A phenylalanine on a loop of the target, a bacterial DUF3806 domain-containing protein, lay at the centre of the site, between acidic loop residues and a helical surface bearing tyrosines. An 82-residue minibinder met this site mainly through its fourth helix. All structures and binding outcomes here were computed, and none came from an assay.

Target sequence: MSYTQENFQEWIFYIGDKMDSFTEDFAHENNLILDYSIQSLDDIEKWIIKKYKDEDELIEDHKILDLLTIYIGETLRKHIGGKWAMDTENEDNAFYMMPVLTSPDFKGVKYKSPMTYATASIDRQQGNYISTILKNNMNDMSIPIKES

Starting binder: MSEDVELTPEEERYVERILDYVRRNPESVYNMEGVRAVAEEAISDGLSLEKILKIAKRVARHLREEEAIAVHNFLVRYAARR

Each candidate was built from, and compared with, the best design so far, called the reference.

The first candidate changed glutamate 27 to aspartate and glutamate 65 to proline: predicted binding went up. Binder loop position 27 made no lasting contact in either form. In the fourth helix, Pro65 gave up the glutamate's salt bridge to target Arg124 but stayed against target Tyr129. Elsewhere, binder Asn73 gained contact with target Phe95, and binder Tyr30 lost a hydrogen bond. Proline often suits the start of a helix, though neither edit was tested alone. Both were carried forward.

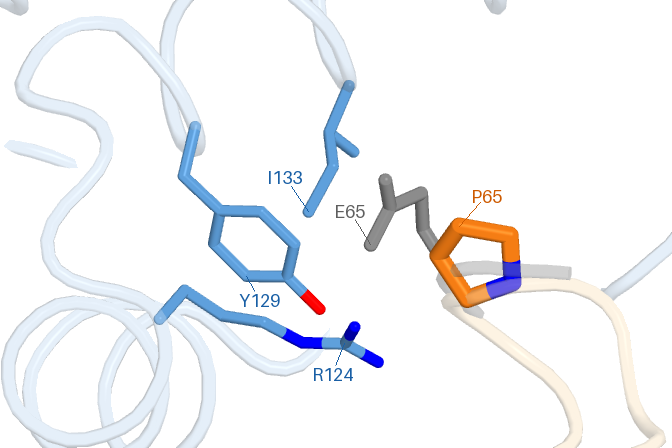
Glutamate 65 to proline, with the old side chain gray, the new one orange, and target Arg124, Tyr129 and Ile133 blue. Throughout, dashed lines are the polar contacts of just the one model drawn; a bond that most other predictions lack is treated as absent in the text.

For proline 65 to leucine with glutamate 66 to tyrosine, the computed verdict was strongly detrimental. No reliable bound arrangement emerged. Binder Glu66 had lain against target Val109 and Ile133, forming a salt bridge with Lys112 and a hydrogen bond with Tyr117. A bulky, neutral ring probably could not reproduce that network, although the leucine may also have mattered.

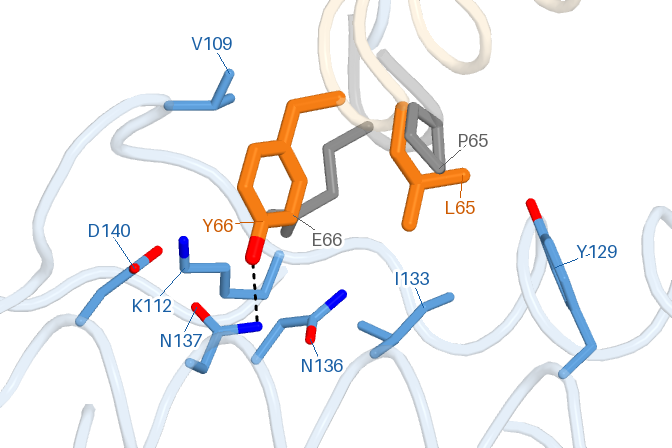
Proline 65 to leucine and glutamate 66 to tyrosine, near target Val109, Lys112, Tyr129 and Ile133.

Next came aspartate 27 to glutamate, glutamate 40 to alanine and valine 59 to histidine, and modelled binding worsened. Binder Glu27 gained a salt bridge to target Lys110, while binder Val29 lost contact with target Phe95. Positions 40 and 59, in the binder's second and third helices, had no persistent target contact, so any effect of theirs was presumably indirect. A new salt bridge did not guarantee a better candidate.

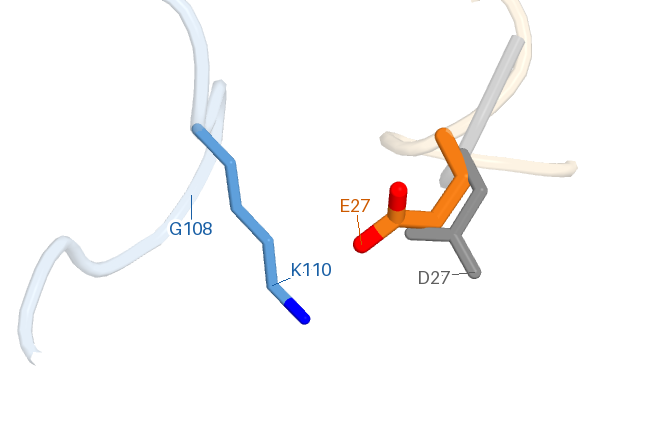
Aspartate 27 to glutamate, beside target Gly108 and Lys110.

Under methionine 32 to isoleucine, glutamate 33 to arginine and isoleucine 69 to histidine, the interface was predicted to become far weaker. The binder could not be placed with confidence. Its Ile69 had nestled among target Phe95, Thr116, Tyr117, Ala120 and Tyr129, a largely nonpolar pocket that probably suited histidine poorly. The second-helix edits, both beside target Asp92, could have shared the blame.

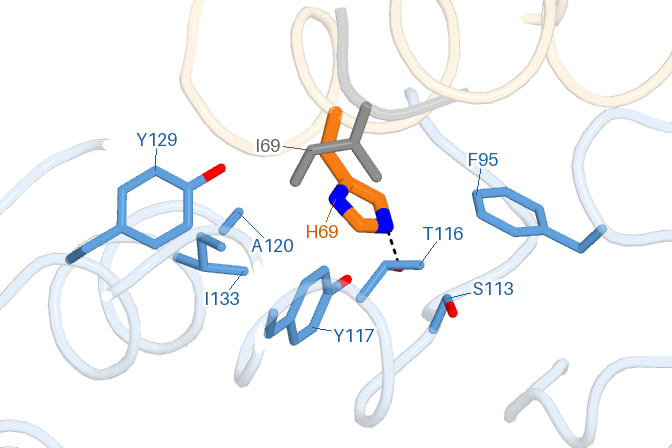
Isoleucine 69 to histidine, among target Phe95, Thr116, Tyr117, Ala120 and Tyr129.

Alanine 70 to tyrosine on the binder sent predicted binding down. This fourth-helix alanine had touched target Phe95, and the tyrosine also reached Ala94 and Val109. More contact with a poorer outcome suggested crowding, where a small side chain had let the helix sit close.

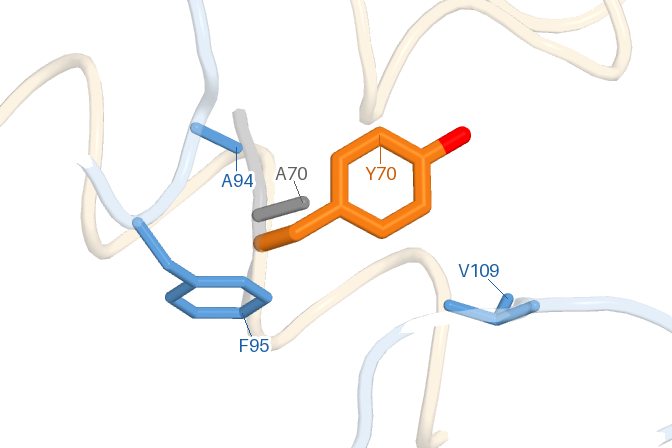
Alanine 70 to tyrosine, with target Ala94, Phe95 and Val109.

The candidate combining methionine 1 to phenylalanine, glutamate 33 to lysine and arginine 61 to aspartate was computed to be beneficial. Binder Glu33 had held a negative charge near target Asp92, whereas the lysine only grazed that residue. In the binder's third helix, Asp61 formed a salt bridge with target Arg124, where the arginine had found no stable partner. Position 1 stayed out of the interface. Better charge matching was a plausible explanation, though no edit was isolated. All three entered the reference.

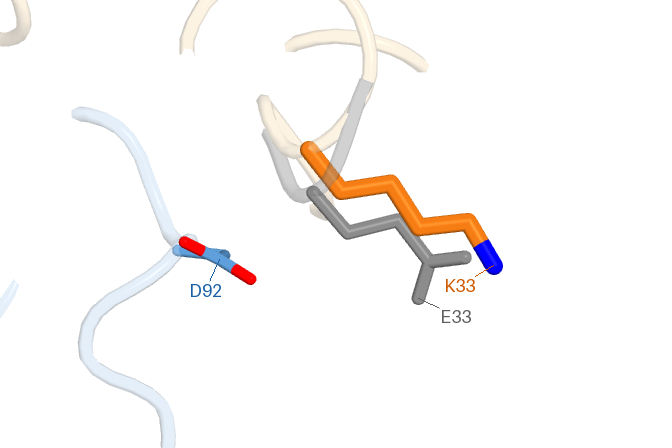
Glutamate 33 to lysine, next to target Asp92.

When the edit was alanine 60 to serine, predicted binding held about level. Either side chain in the third helix only brushed target Arg124, so the added hydroxyl apparently had little to do. The reference kept alanine.

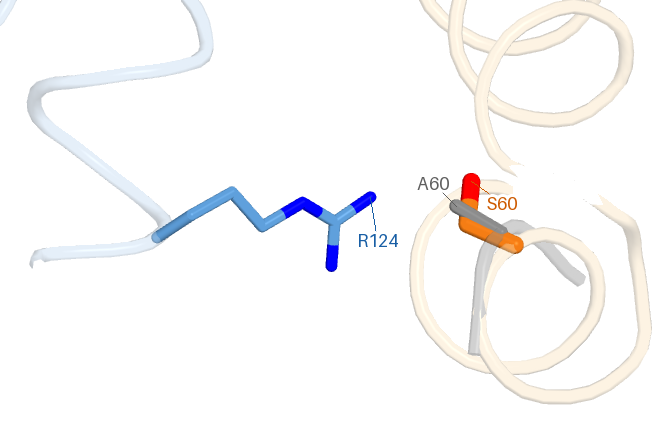
Alanine 60 to serine, near target Arg124.

With lysine 57 to leucine, glutamate 67 to phenylalanine and arginine 81 to alanine, the modelled interface became weaker. Binder Phe67 settled against target Gly108 and Val109, where the glutamate had made only glancing contact. However, position 57 lost its faint touch on target Asp123, and position 81, at the end of the fourth helix, lost its salt bridge to target Glu91. The cost could not be assigned to one edit.

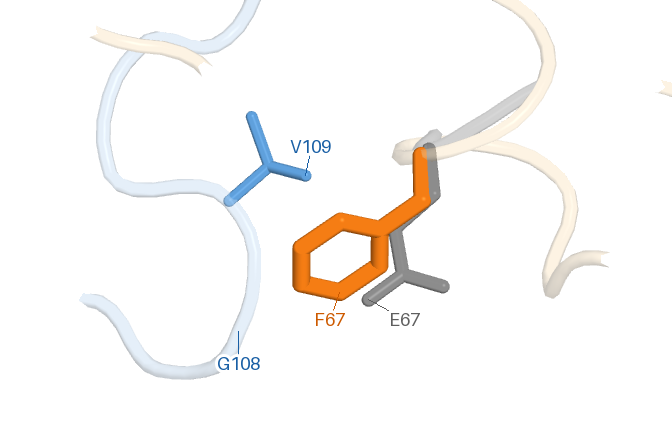
Glutamate 67 to phenylalanine, beside target Gly108 and Val109.

Proline 65 to tyrosine and alanine 70 to isoleucine took predicted binding far below the reference. Locally, both added contacts: binder Tyr65 hydrogen-bonded to target Gln126 and reached Thr132, and binder Ile70 reached target Val109. Yet binder Val29 lost its backbone hydrogen bond with target Ala94 and its packing against Phe95 and Val109. The extra bulk on the helix may have displaced the binder's neighbouring loop.

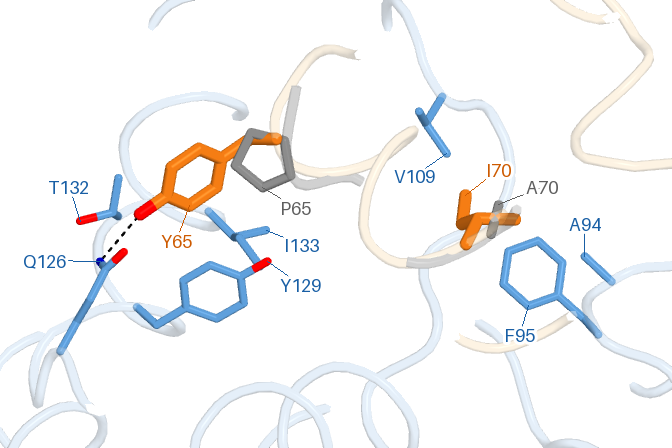
Proline 65 to tyrosine and alanine 70 to isoleucine, with target Phe95, Val109, Gln126 and Tyr129.

The computed verdict on glutamate 66 to tyrosine, isoleucine 69 to tryptophan and arginine 81 to aspartate was severely detrimental. With no trustworthy complex, only the old contacts offered clues. The edits removed the charge paired with target Lys112, enlarged the side chain in the pocket beside target Phe95, and put an acid where arginine had paired with target Glu91. Any of these could have contributed.

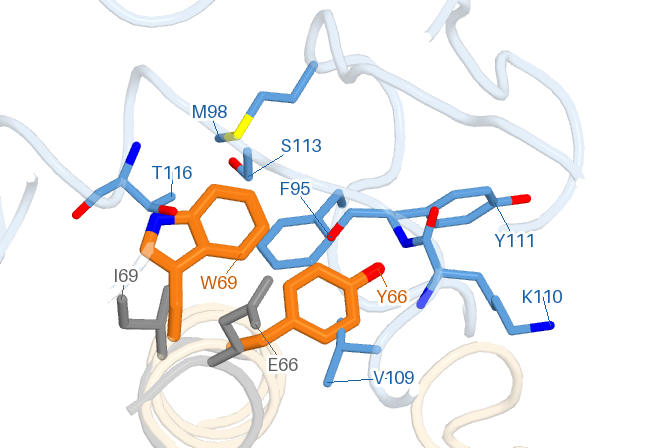
Glutamate 66 to tyrosine and isoleucine 69 to tryptophan, laid onto the earlier design's pose near target Phe95, Val109, Tyr111 and Thr116.

Another candidate paired glutamate 66 to tyrosine with arginine 77 to asparagine, and expected binding worsened sharply. Again the binder's placement was uncertain. Its Arg77 had reached from the fourth helix to the backbone of target Glu91 and Asn93 and rested on Tyr96, a span probably too long for asparagine. Every candidate carrying Tyr66 had fared badly, which pointed to the glutamate's importance without isolating it.

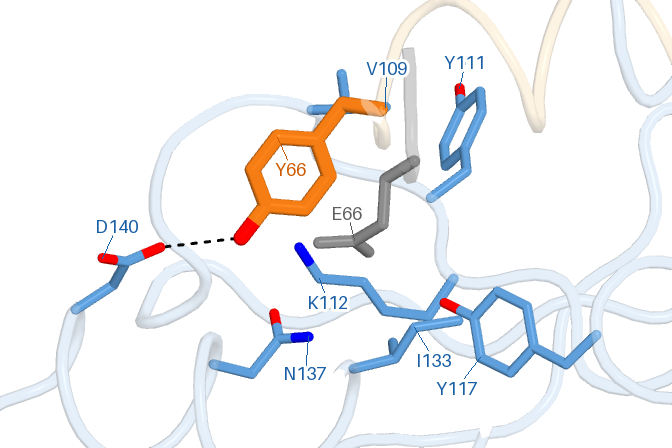
Glutamate 66 to tyrosine, among target Val109, Lys112, Tyr117, Ile133 and Asn137.

Under isoleucine 69 to tryptophan alone, the predicted interface became far weaker. The tryptophan lost the isoleucine's contacts with target Phe95, Thr116 and Tyr117, lying instead against Ala120, Asp123, Arg124 and Tyr129, with a hydrogen bond to that tyrosine. Binder Glu66 also lost its bond to target Tyr117, and binder Val29 left target Val109. The ring seemed too large for the pocket, and its new contacts did not compensate.

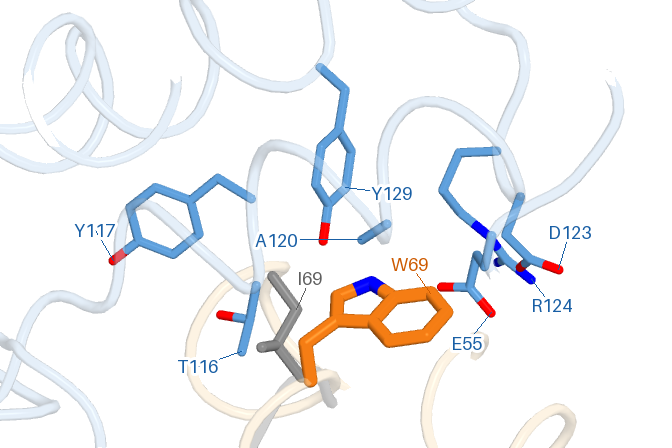
Isoleucine 69 to tryptophan, with target Tyr117, Ala120, Asp123, Arg124 and Tyr129.

Arginine 81 to asparagine left predicted binding essentially flat. The salt bridge to target Glu91 disappeared, as did the packing of binder Glu66 against target Lys112. Ion pairs at an interface's edge compete with water and are often worth little, which may have been true here. The reference retained arginine.

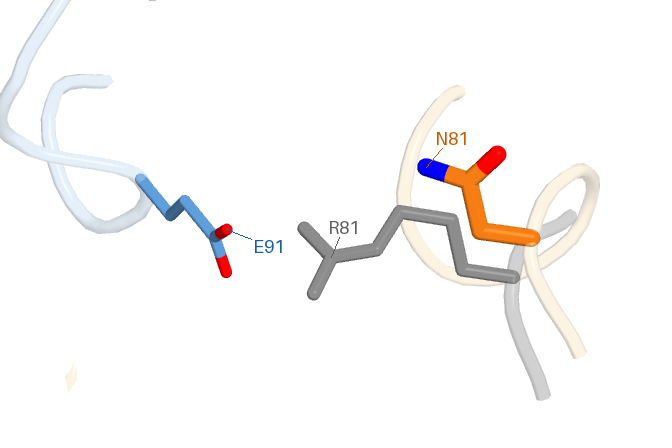
Arginine 81 to asparagine, near target Glu91.

The variant with arginine 36 to alanine and lysine 54 to glutamate was computed to be detrimental. The binder's second helix lost its salt bridge from Arg36 to target Asp92, although binder Lys33 now lay against that aspartate. Position 54 made no regular target contact before or after. The lost bridge was the likelier cause, but the edits were not separated.

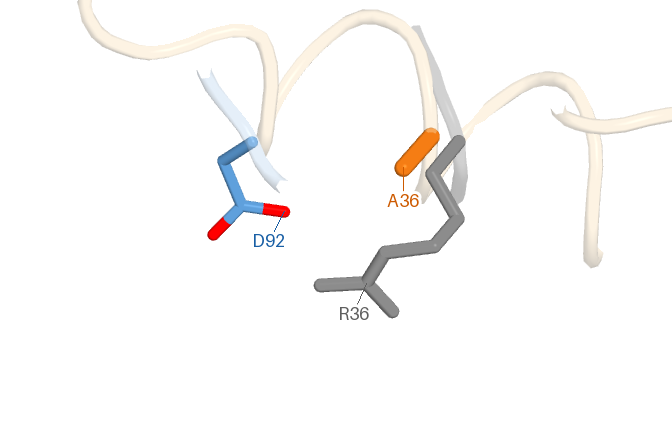
Arginine 36 to alanine, beside target Asp92.

Then came tyrosine 30 to glutamate, and predicted binding improved. This binder loop residue kept its backbone hydrogen bond to target Asn90 and its contact with Tyr111, but no longer rested on Lys110. A negative charge near that lysine may have helped, though no salt bridge appeared and the contacts did not explain the gain. The edit joined the reference.

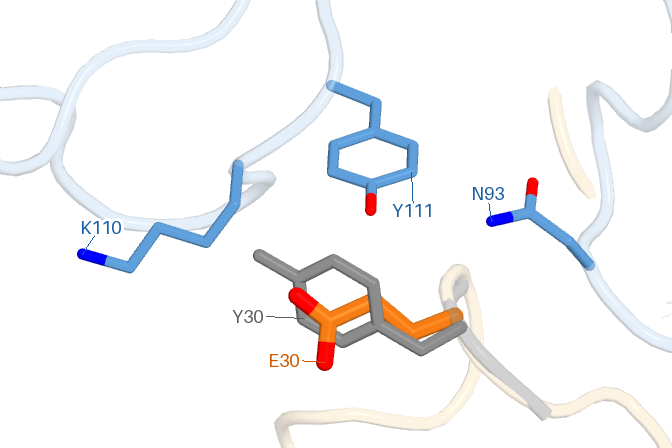
Tyrosine 30 to glutamate, with target Asn93, Lys110 and Tyr111.

With proline 65 to aspartate, the interface was expected to be weaker. The aspartate kept contact with target Tyr129 but lost Ile133. Farther along the helix, binder Arg77 traded its hydrogen bonds to the backbone of target Glu91 and Asn93 for bonding to that of Tyr96. A compact, nonpolar ring probably suited the Tyr129 and Ile133 surface better than a charge did, and proline stayed.

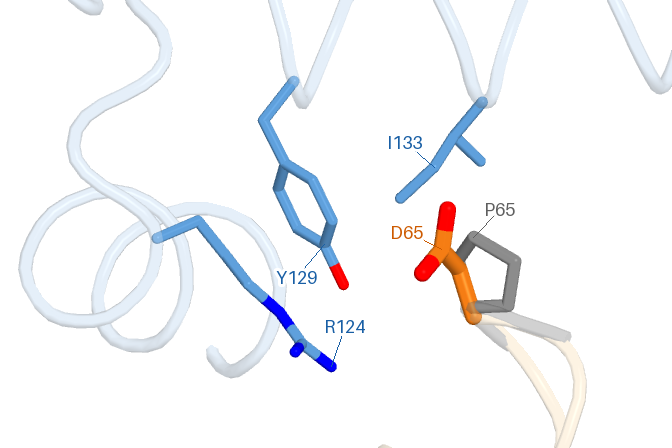
Proline 65 to aspartate, near target Arg124, Tyr129 and Ile133.

The best design overall carried Phe1, Asp27, Glu30, Lys33, Asp61 and Pro65. It had a confidently modelled interface and was predicted to bind far better than the starting binder.

Final binder: FSEDVELTPEEERYVERILDYVRRNPDSVENMKGVRAVAEEAISDGLSLEKILKIAKRVADHLRPEEAIAVHNFLVRYAARR

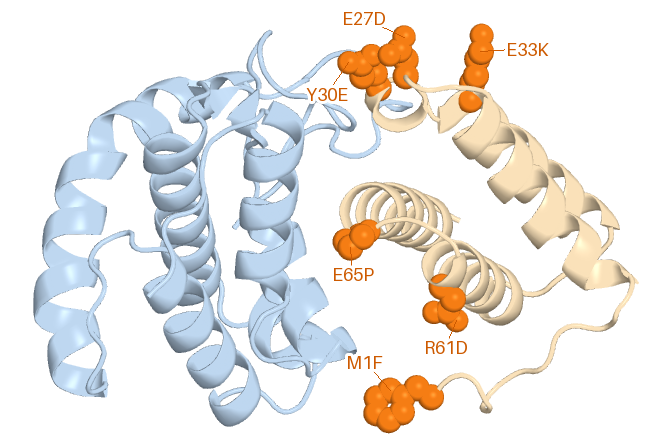
The final complex, with the target pale blue, the binder pale orange and the side chains that differ from the start as orange spheres.

For this target, the predictions favored a closely fitted fourth helix on the binder: isoleucine at 69 in the pocket beside target Phe95, a small alanine at 70, a compact proline at 65, and glutamate at 66 to meet target Lys112, Tyr117 and Asn137. The target loop from Asn90 to Tyr96 was held by the backbone of binder residues 29, 30 and 32, together with binder Asn73, Phe74 and the long Arg77.

Around that core, they favored glutamate over tyrosine at binder position 30 and, on the evidence of combined edits, complementary charges: basic residues at 33 and 36 near target Asp92, and an acid at 61 facing target Arg124. Binder positions 60 and 81 tolerated small polar replacements. The things to avoid were large aromatic rings at 69, 70 and probably 66, aspartate at 65, and any added contact that came at the expense of binder Val29's hold on the target.